# Side-chain swaps in a nanobody against a DUF952 protein

The target is a DUF952 domain-containing protein from Alphaproteobacteria.

Target sequence: MTAVFKILSLDDWADARRAGVVAPAPIDVKDGCIHLSAEDQVLETARLHFAGRDDLVAVEFAAEDFGDALKWEASRGGALFPHLYAPLPASKAIRARRLSRRISGRYELGEVVS

Starting nanobody, numbered sequentially along the chain: QVQLVESGGGSVQAGGSLRLSCVASGDTLSLQGRGWFRQAPGKEREGVAALITSDGSTYYADSVKGRFTVSLDNAKNTVYLQMNSLKPEDTALYYCAASLLNSKRLLDSEMYAYWGQGTQVTVSA

Predicted starting complex, target first:
Amino acid sequence: MTAVFKILSLDDWADARRAGVVAPAPIDVKDGCIHLSAEDQVLETARLHFAGRDDLVAVEFAAEDFGDALKWEASRGGALFPHLYAPLPASKAIRARRLSRRISGRYELGEVVS
Amino acid sequence: QVQLVESGGGSVQAGGSLRLSCVASGDTLSLQGRGWFRQAPGKEREGVAALITSDGSTYYADSVKGRFTVSLDNAKNTVYLQMNSLKPEDTALYYCAASLLNSKRLLDSEMYAYWGQGTQVTVSA
Repeated sequence: MTAVFKILSLDDWADARRAGVVAPAPIDVKDGCIHLSAEDQVLETARLHFAGRDDLVAVEFAAEDFGDALKWEASRGGALFPHLYAPLPASKAIRARRLSRRISGRYELGEVVS
Repeated sequence: QVQLVESGGGSVQAGGSLRLSCVASGDTLSLQGRGWFRQAPGKEREGVAALITSDGSTYYADSVKGRFTVSLDNAKNTVYLQMNSLKPEDTALYYCAASLLNSKRLLDSEMYAYWGQGTQVTVSA
């Protein structure tokens, strides 16, 4: 099983559970796919694109659940990132964990949220 | 949540025309694409026509180009499929669908989050 993650606010995750689907972020709409992170990418993504936020969760999914709709594509810097060319059902979430900020401002994965 | 309801299906003779309608309700501002799919008995569902809501761009399967036209009435949250010069091969259950993503992949059913119940179109020889 290969873990992939979507970083969301707590409110957006609650909305996704009610609606059954994760709403695409503005960049997802622009690019026509849902941007996800690999396990070794998720904390850097939080640091680079979500700095200063205290309301974040990383929602874990299994890459294998998406078949050919999930594609690993090069982005800036040459690393492969998981892009999902399909809706992201909330029901496929394995777990959601808080992204906790340390005193330094760095993120770490925290407690599982219900 | 978004609900989609199709109407306008029926039986026609080859060469005839039908117009299908699909009304969307709920969180319709989130929708980035609208599409029509069809499934004949024993076949896989296939994309027929799609429209990107932001700019009105349209995409068609080769089998229907020149005969079918997809359009959107934003005021009514309704997408239409005008089907002209119908052939027996067009006989199928037609579904409307709505996507949260906009892309030229909108003839791919995997792009769609919301689906209607389907309306039957039957074209007699």

Every structure and binding outcome here comes from computation, not from measurement.

## E110D

Problem: Is the E110D mutant predicted to bind less or more avidly than the starting design?

Solution: Far less avidly, by prediction. The binder's Glu110, in CDR3, only grazes the target's Ala69, Tyr85, Ala86 and Pro87. Aspartate keeps the charge on a shorter arm, yet yields no reliable pose. Such light contacts do not explain so large a loss.

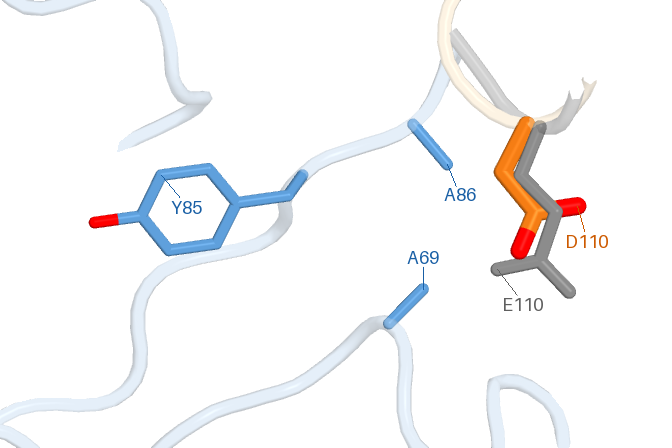
E110D overlaid on the starting pose near Ala69, Tyr85 and Ala86, with the old side chain gray, the new one orange and target residues blue. In every panel, a dashed line is a polar contact in that particular model; only those that persist from model to model count as bonds in the text.

## E110R and M111V

Problem: Does this mutant gain or lose predicted affinity against the starting design?

Solution: It gains predicted affinity and becomes the incumbent, our best design so far. Arg110 reverses the charge and forms a salt bridge with the target's Asp68. Val111 merely brushes the target's Tyr85, where methionine rested firmly. The binder's Asn102 also gains a backbone-to-backbone hydrogen bond with the target's Val29. The swaps arrive together, so neither can claim the credit.

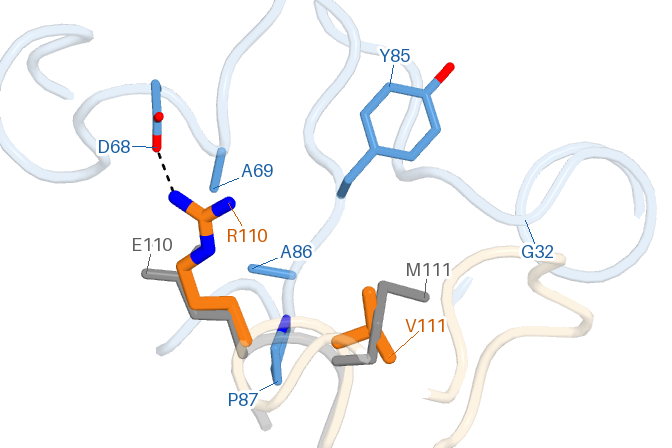
E110R and M111V with the target's Asp68, Ala69, Tyr85 and Pro87.

## L100V

Problem: What does L100V do to predicted affinity?

Solution: It lowers it, so the incumbent stays. Leu100, in CDR3, lies against the target's Val21 and Pro24, while the shorter valine reaches only Pro24. The binder's Arg110 picks up contact with the target's Ala69, but that apparently cannot make up for leucine's hydrophobic reach.

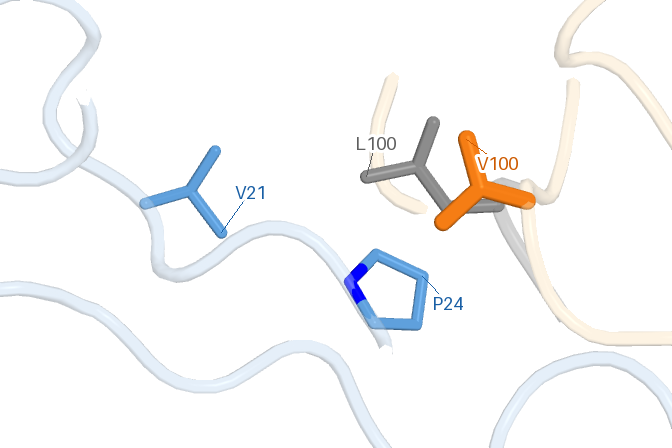
L100V beside the target's Val21 and Pro24.

## L100F and V111A

Problem: Following these swaps, how does modelled binding compare with the incumbent's?

Solution: It is far worse, with no dependable pose. Phenylalanine may be too bulky for leucine's place against the target's Val21 and Pro24, while alanine trims a side chain already in only faint contact. Either swap could contribute.

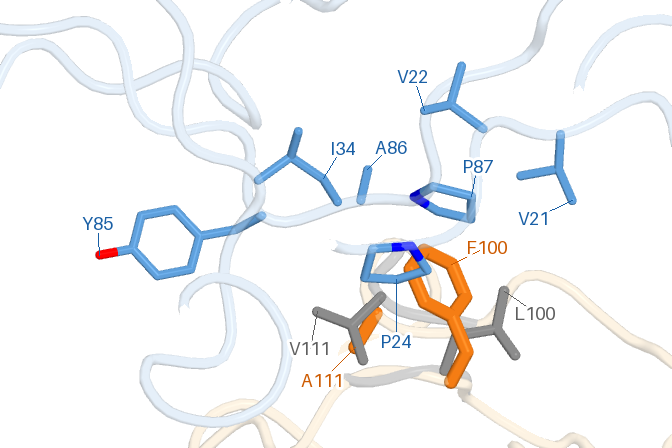
L100F and V111A overlaid on the incumbent's pose, near the target's Val21, Pro24 and Tyr85.

## L101V

Problem: Should we expect the L101V mutant to bind less or more avidly than the incumbent?

Solution: Much less avidly, in the prediction. Leu101, in CDR3, nestles among the target's Pro24, Asp28, Gly32 and Cys33. With valine, no convincing pose emerges. Being shorter and branched next to the backbone, it probably cannot fill that space.

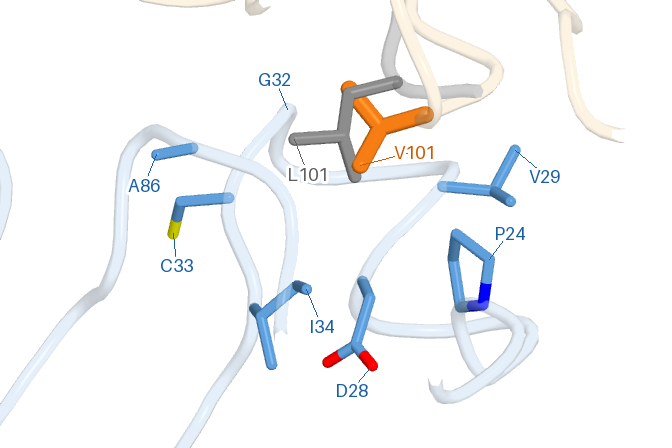
L101V among the target's Pro24, Asp28, Gly32 and Cys33.

## L101I and R105L

Problem: Does this pair gain or lose predicted affinity?

Solution: It loses predicted affinity. Ile101 keeps the target's Pro24 and Gly32 but lets go of Asp28 and Cys33. Leu105, also in CDR3, still leans on the target's Tyr85, while shedding arginine's contact and like-charge pairing with the target's Lys71. Removing repulsion ought to help, so isoleucine's shape is the likelier culprit, though the swaps are not separated.

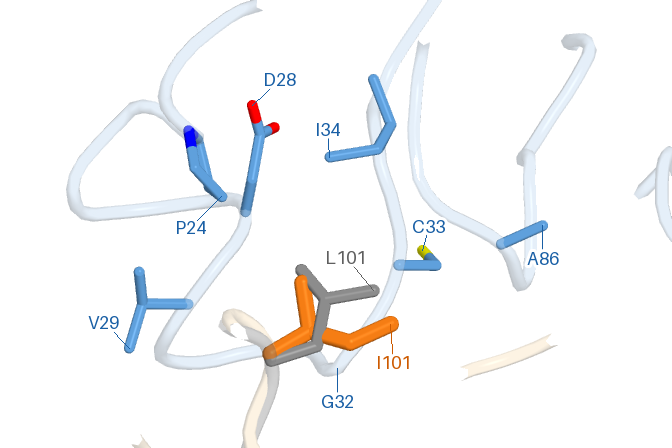
L101I with the target's Pro24, Asp28, Gly32 and Cys33.

## L101P and R110Y

Problem: What do L101P and R110Y do to computed affinity?

Solution: They lower it sharply, leaving no trustworthy pose. Proline replaces a well-seated leucine and constrains the loop's backbone, while tyrosine lacks the charge to pair with the target's Asp68. The blame cannot be divided.

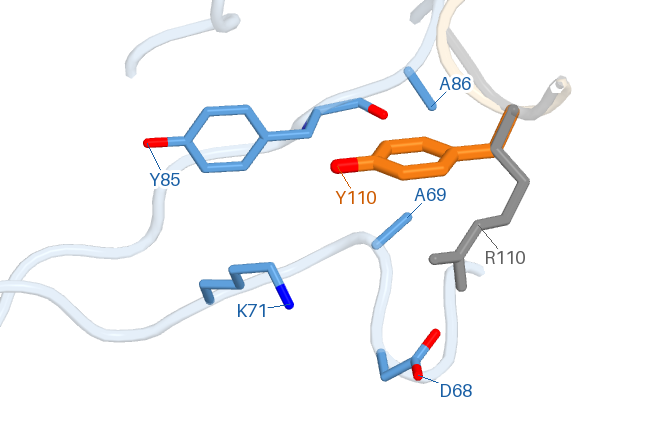
R110Y overlaid on the incumbent's pose, near the target's Asp68, Ala69 and Tyr85.

## S103K and R110W

Problem: With these swaps, how does predicted binding compare with the incumbent's?

Solution: It is far worse, and the binder finds no reliable placement. Ser103, in CDR3, just skims the target's Gly32, where a long, charged lysine may not fit. Tryptophan replaces the arginine that bridges to the target's Asp68 with a bulky ring system. Either could be disruptive.

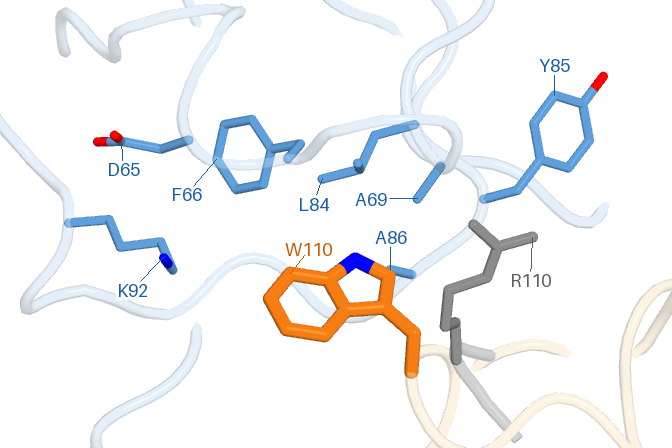
R110W with the target's Phe66, Ala69, Tyr85 and Ala86.

## L100W and R110Y

Problem: Is this mutant expected to bind less or more avidly than the incumbent?

Solution: Far less avidly, with no credible pose predicted. Tryptophan may crowd the target's Val21 and Pro24, and Tyr110 again forfeits the salt bridge to the target's Asp68. Their separate effects are unknown.

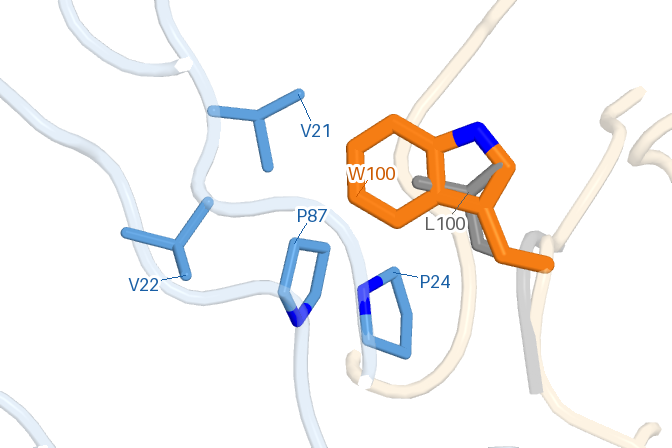
L100W overlaid on the incumbent's pose, beside the target's Val21, Pro24 and Pro87.

## I52L and R110E

Problem: Does this mutant gain or lose predicted affinity?

Solution: Neither; predicted affinity is roughly conserved, and the incumbent stays. Position 52, in CDR2, has no lasting target contact with either side chain. Glu110 gives up the bridge to the target's Asp68 and returns to its glancing contacts. Unless Leu52 compensates indirectly, that bridge matters less than it looks, and Val111 may account for some of the earlier gain.

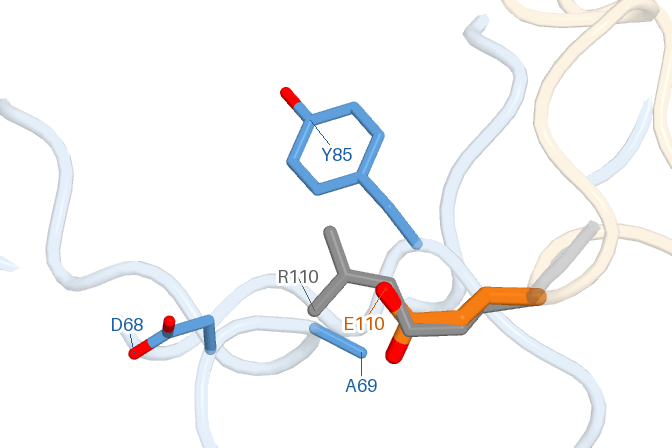
R110E near the target's Asp68, Ala69 and Tyr85.

## L100Y

Problem: What does L100Y do to predicted affinity?

Solution: It lowers it steeply, and no dependable pose remains. This time an aromatic swap at 100 stands alone. The target's Val21 and Pro24 seem to suit a flexible aliphatic side chain better than a rigid ring with a polar tip.

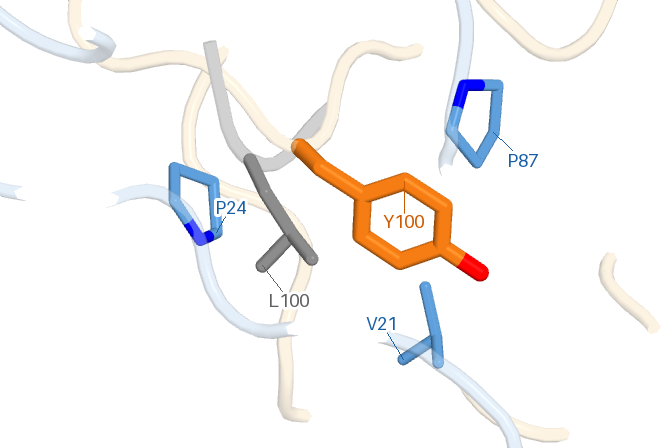
L100Y with the target's Val21, Pro24 and Pro87.

## L101F and R110E

Problem: Following these swaps, how does modelled binding compare with the incumbent's?

Solution: It is far worse. Phe101 keeps the target's Pro24, Gly32 and Cys33, loses Asp28, and reaches Ile34, Ala86 and Pro87. The binder's Leu100 slips off the target's Val21, and Glu110 cannot bridge to Asp68. Since R110E was tolerated alongside I52L, the ring is the main suspect: touching more residues need not mean fitting better.

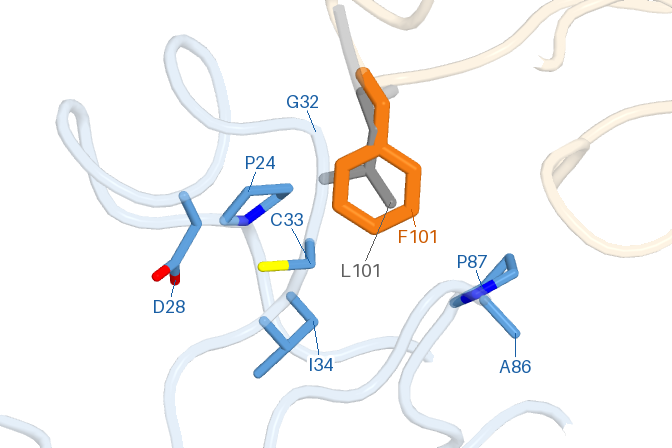
L101F among the target's Pro24, Gly32, Cys33, Ile34 and Pro87.

## I52R and R105I

Problem: Is this mutant predicted to bind less or more avidly than the incumbent?

Solution: More avidly, by prediction, and both swaps pass into the new incumbent. Ile105 keeps contact with the target's Tyr85 and removes a positive charge from beside its Lys71, plausibly easing repulsion. Arg52 has no persistent target contact, though an indirect role remains possible. The gain comes even as the binder's Leu100 loses the target's Val21.

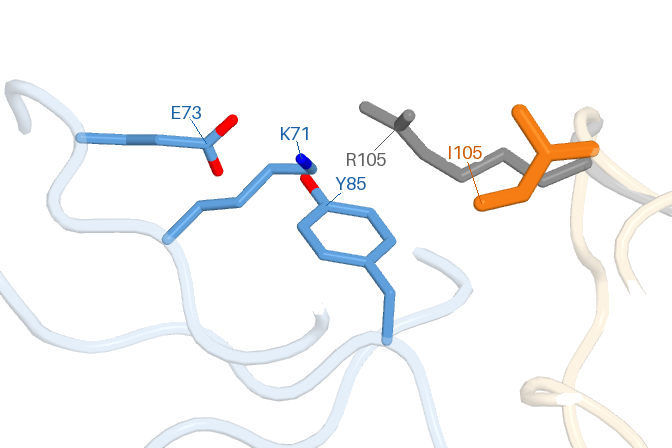
R105I near the target's Lys71, Glu73 and Tyr85.

## N102A

Problem: Does the N102A mutant gain or lose predicted affinity?

Solution: It loses predicted affinity. Ala102, in CDR3, retains the backbone hydrogen bond to the target's Val29, so the contacts do not explain the drop. Asparagine may help the loop hold its shape.

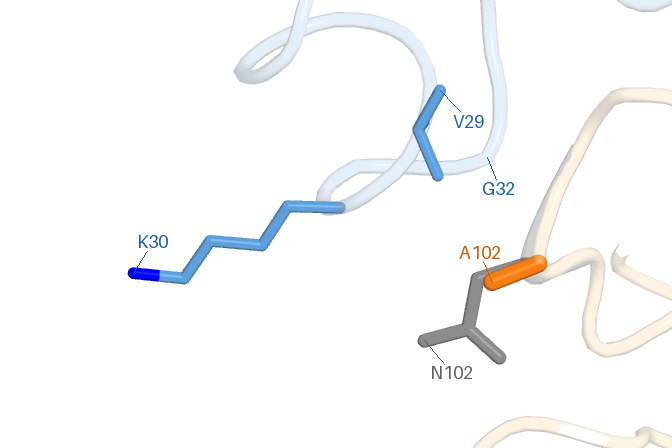
N102A beside the target's Val29, Lys30 and Gly32.

## I105D

Problem: What does I105D do to computed affinity?

Solution: It raises it, and this mutant becomes the incumbent. Asp105 gives up isoleucine's contact with the target's Tyr85 and has no steady partner, while the binder's Leu101 picks up contact with the target's Asp28. A negative charge may suit the neighborhood of the target's Lys71, although no salt bridge appears. Hydrophobic packing at 105 looks dispensable.

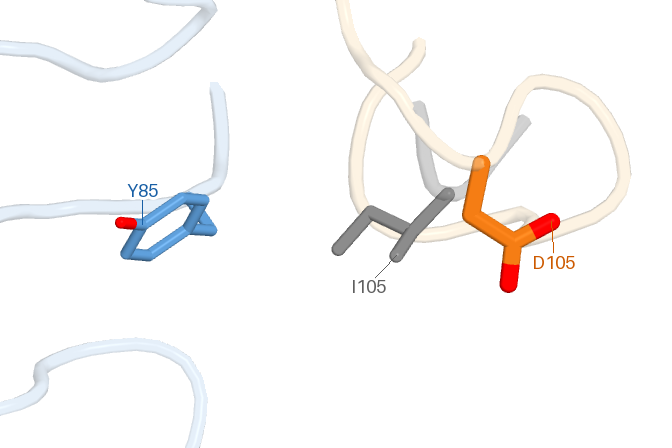
I105D near the target's Tyr85.

## L100D

Problem: Following L100D, how does predicted binding compare with the incumbent's?

Solution: It is far worse, without a convincing pose. Leu100 rests on the target's Pro24, whose nonpolar ring offers a carboxylate nothing in return for the water it would have to shed.

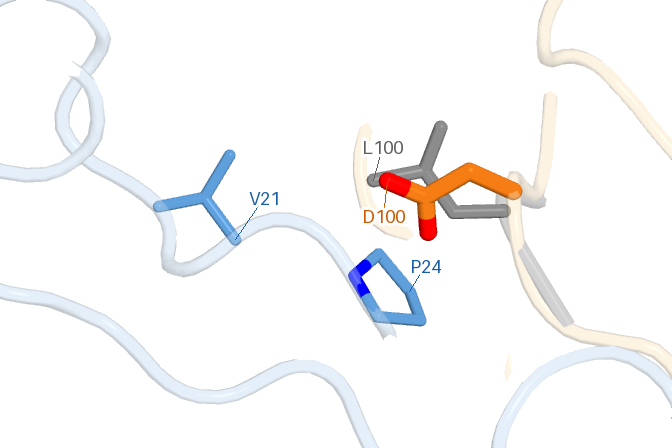
L100D overlaid on the incumbent's pose, beside the target's Val21 and Pro24.

## L100S and R110Q

Problem: Should this mutant bind less or more avidly than the incumbent?

Solution: Much less avidly, in the prediction. Ser100 still meets the target's Pro24 but offers little hydrophobic surface, and neutral Gln110 only brushes the target's Asp68 and the area around Tyr85. Earlier mutants point toward position 100, though this pair cannot settle it.

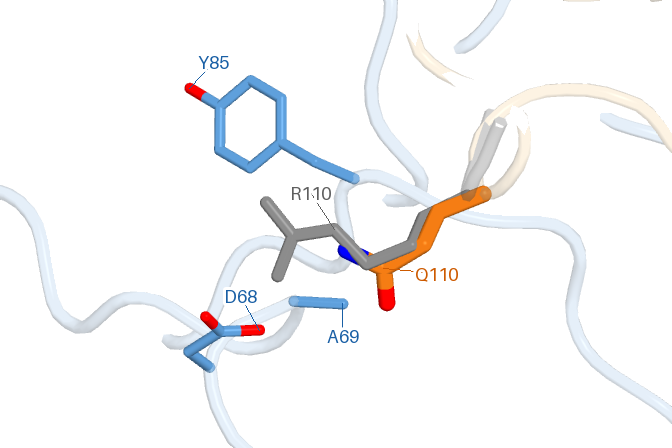
R110Q near the target's Asp68, Ala69 and Tyr85.

## S103H and V111I

Problem: Does this pair gain or lose predicted affinity?

Solution: It loses predicted affinity. His103 lies against the target's Tyr85, whereas serine only skimmed Gly32. Ile111, like valine, stays at the fringe of the target's Tyr85, Ala86 and Pro87. These contacts give no clear reason for the loss.

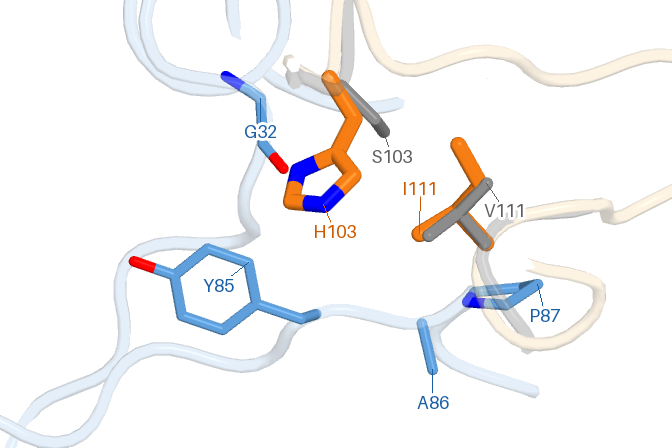
V111I and S103H with the target's Gly32, Tyr85, Ala86 and Pro87.

## L100P and Y114R

Problem: What do L100P and Y114R do to predicted affinity?

Solution: They lower it greatly. Pro100 still touches the target's Pro24, but the binder's Leu101 loses the target's Asp28 and Cys33, suggesting that proline distorts the loop. Arg114, in CDR3, trades tyrosine's faint contact with the target's Val21 for one with Ala19, and may share the blame.

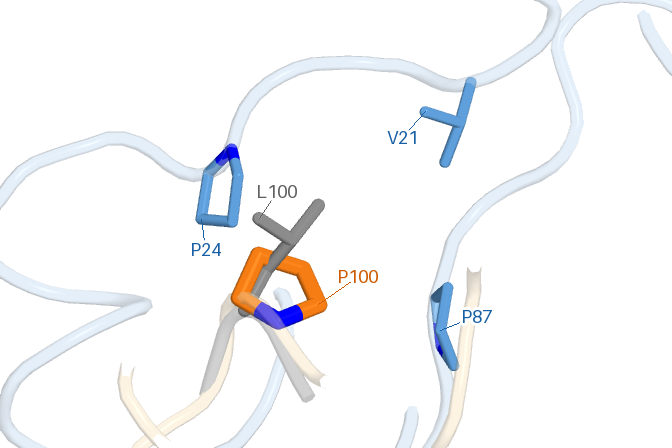
L100P beside the target's Val21, Pro24 and Pro87.

## The final design

The best design overall is the I105D mutant, carrying I52R, R105D, E110R and M111V relative to the start. It is predicted to bind far better than the starting nanobody, with a confidently modelled interface.

Final sequence: QVQLVESGGGSVQAGGSLRLSCVASGDTLSLQGRGWFRQAPGKEREGVAALRTSDGSTYYADSVKGRFTVSLDNAKNTVYLQMNSLKPEDTALYYCAASLLNSKDLLDSRVYAYWGQGTQVTVSA

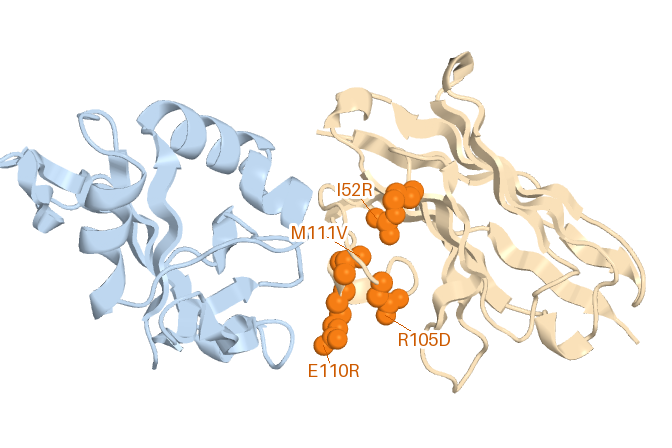
The final complex, with the target pale blue, the binder pale orange and side chains that differ from the start as orange spheres.

## What this target wants

The predictions favor leucine at binder positions 100 and 101. Leu100 covers the target's Pro24, while Leu101 fits among Pro24, Asp28, Gly32, Cys33 and Ile34. Next door, asparagine is preferred to alanine at 102, whose backbone bonds to the target's Val29. Around this core, the binder's unchanged Gln1, Gln32 and Ala113 meet the target's Arg18 and Ala19, Val29, and Pro87, respectively.

At 105, the predictions favor aspartate over isoleucine, and probably over arginine. At 110, arginine bridges to the target's Asp68, though glutamate appears tolerable. Ser103 and Val111 are reasonable to keep, on evidence from paired swaps only.

Above all, the predictions argue against replacing either leucine: every mutant that does so fares worse, whether the newcomer is smaller, polar, aromatic, differently branched or proline. They also disfavor aspartate at 110 and, less certainly, aromatic rings there.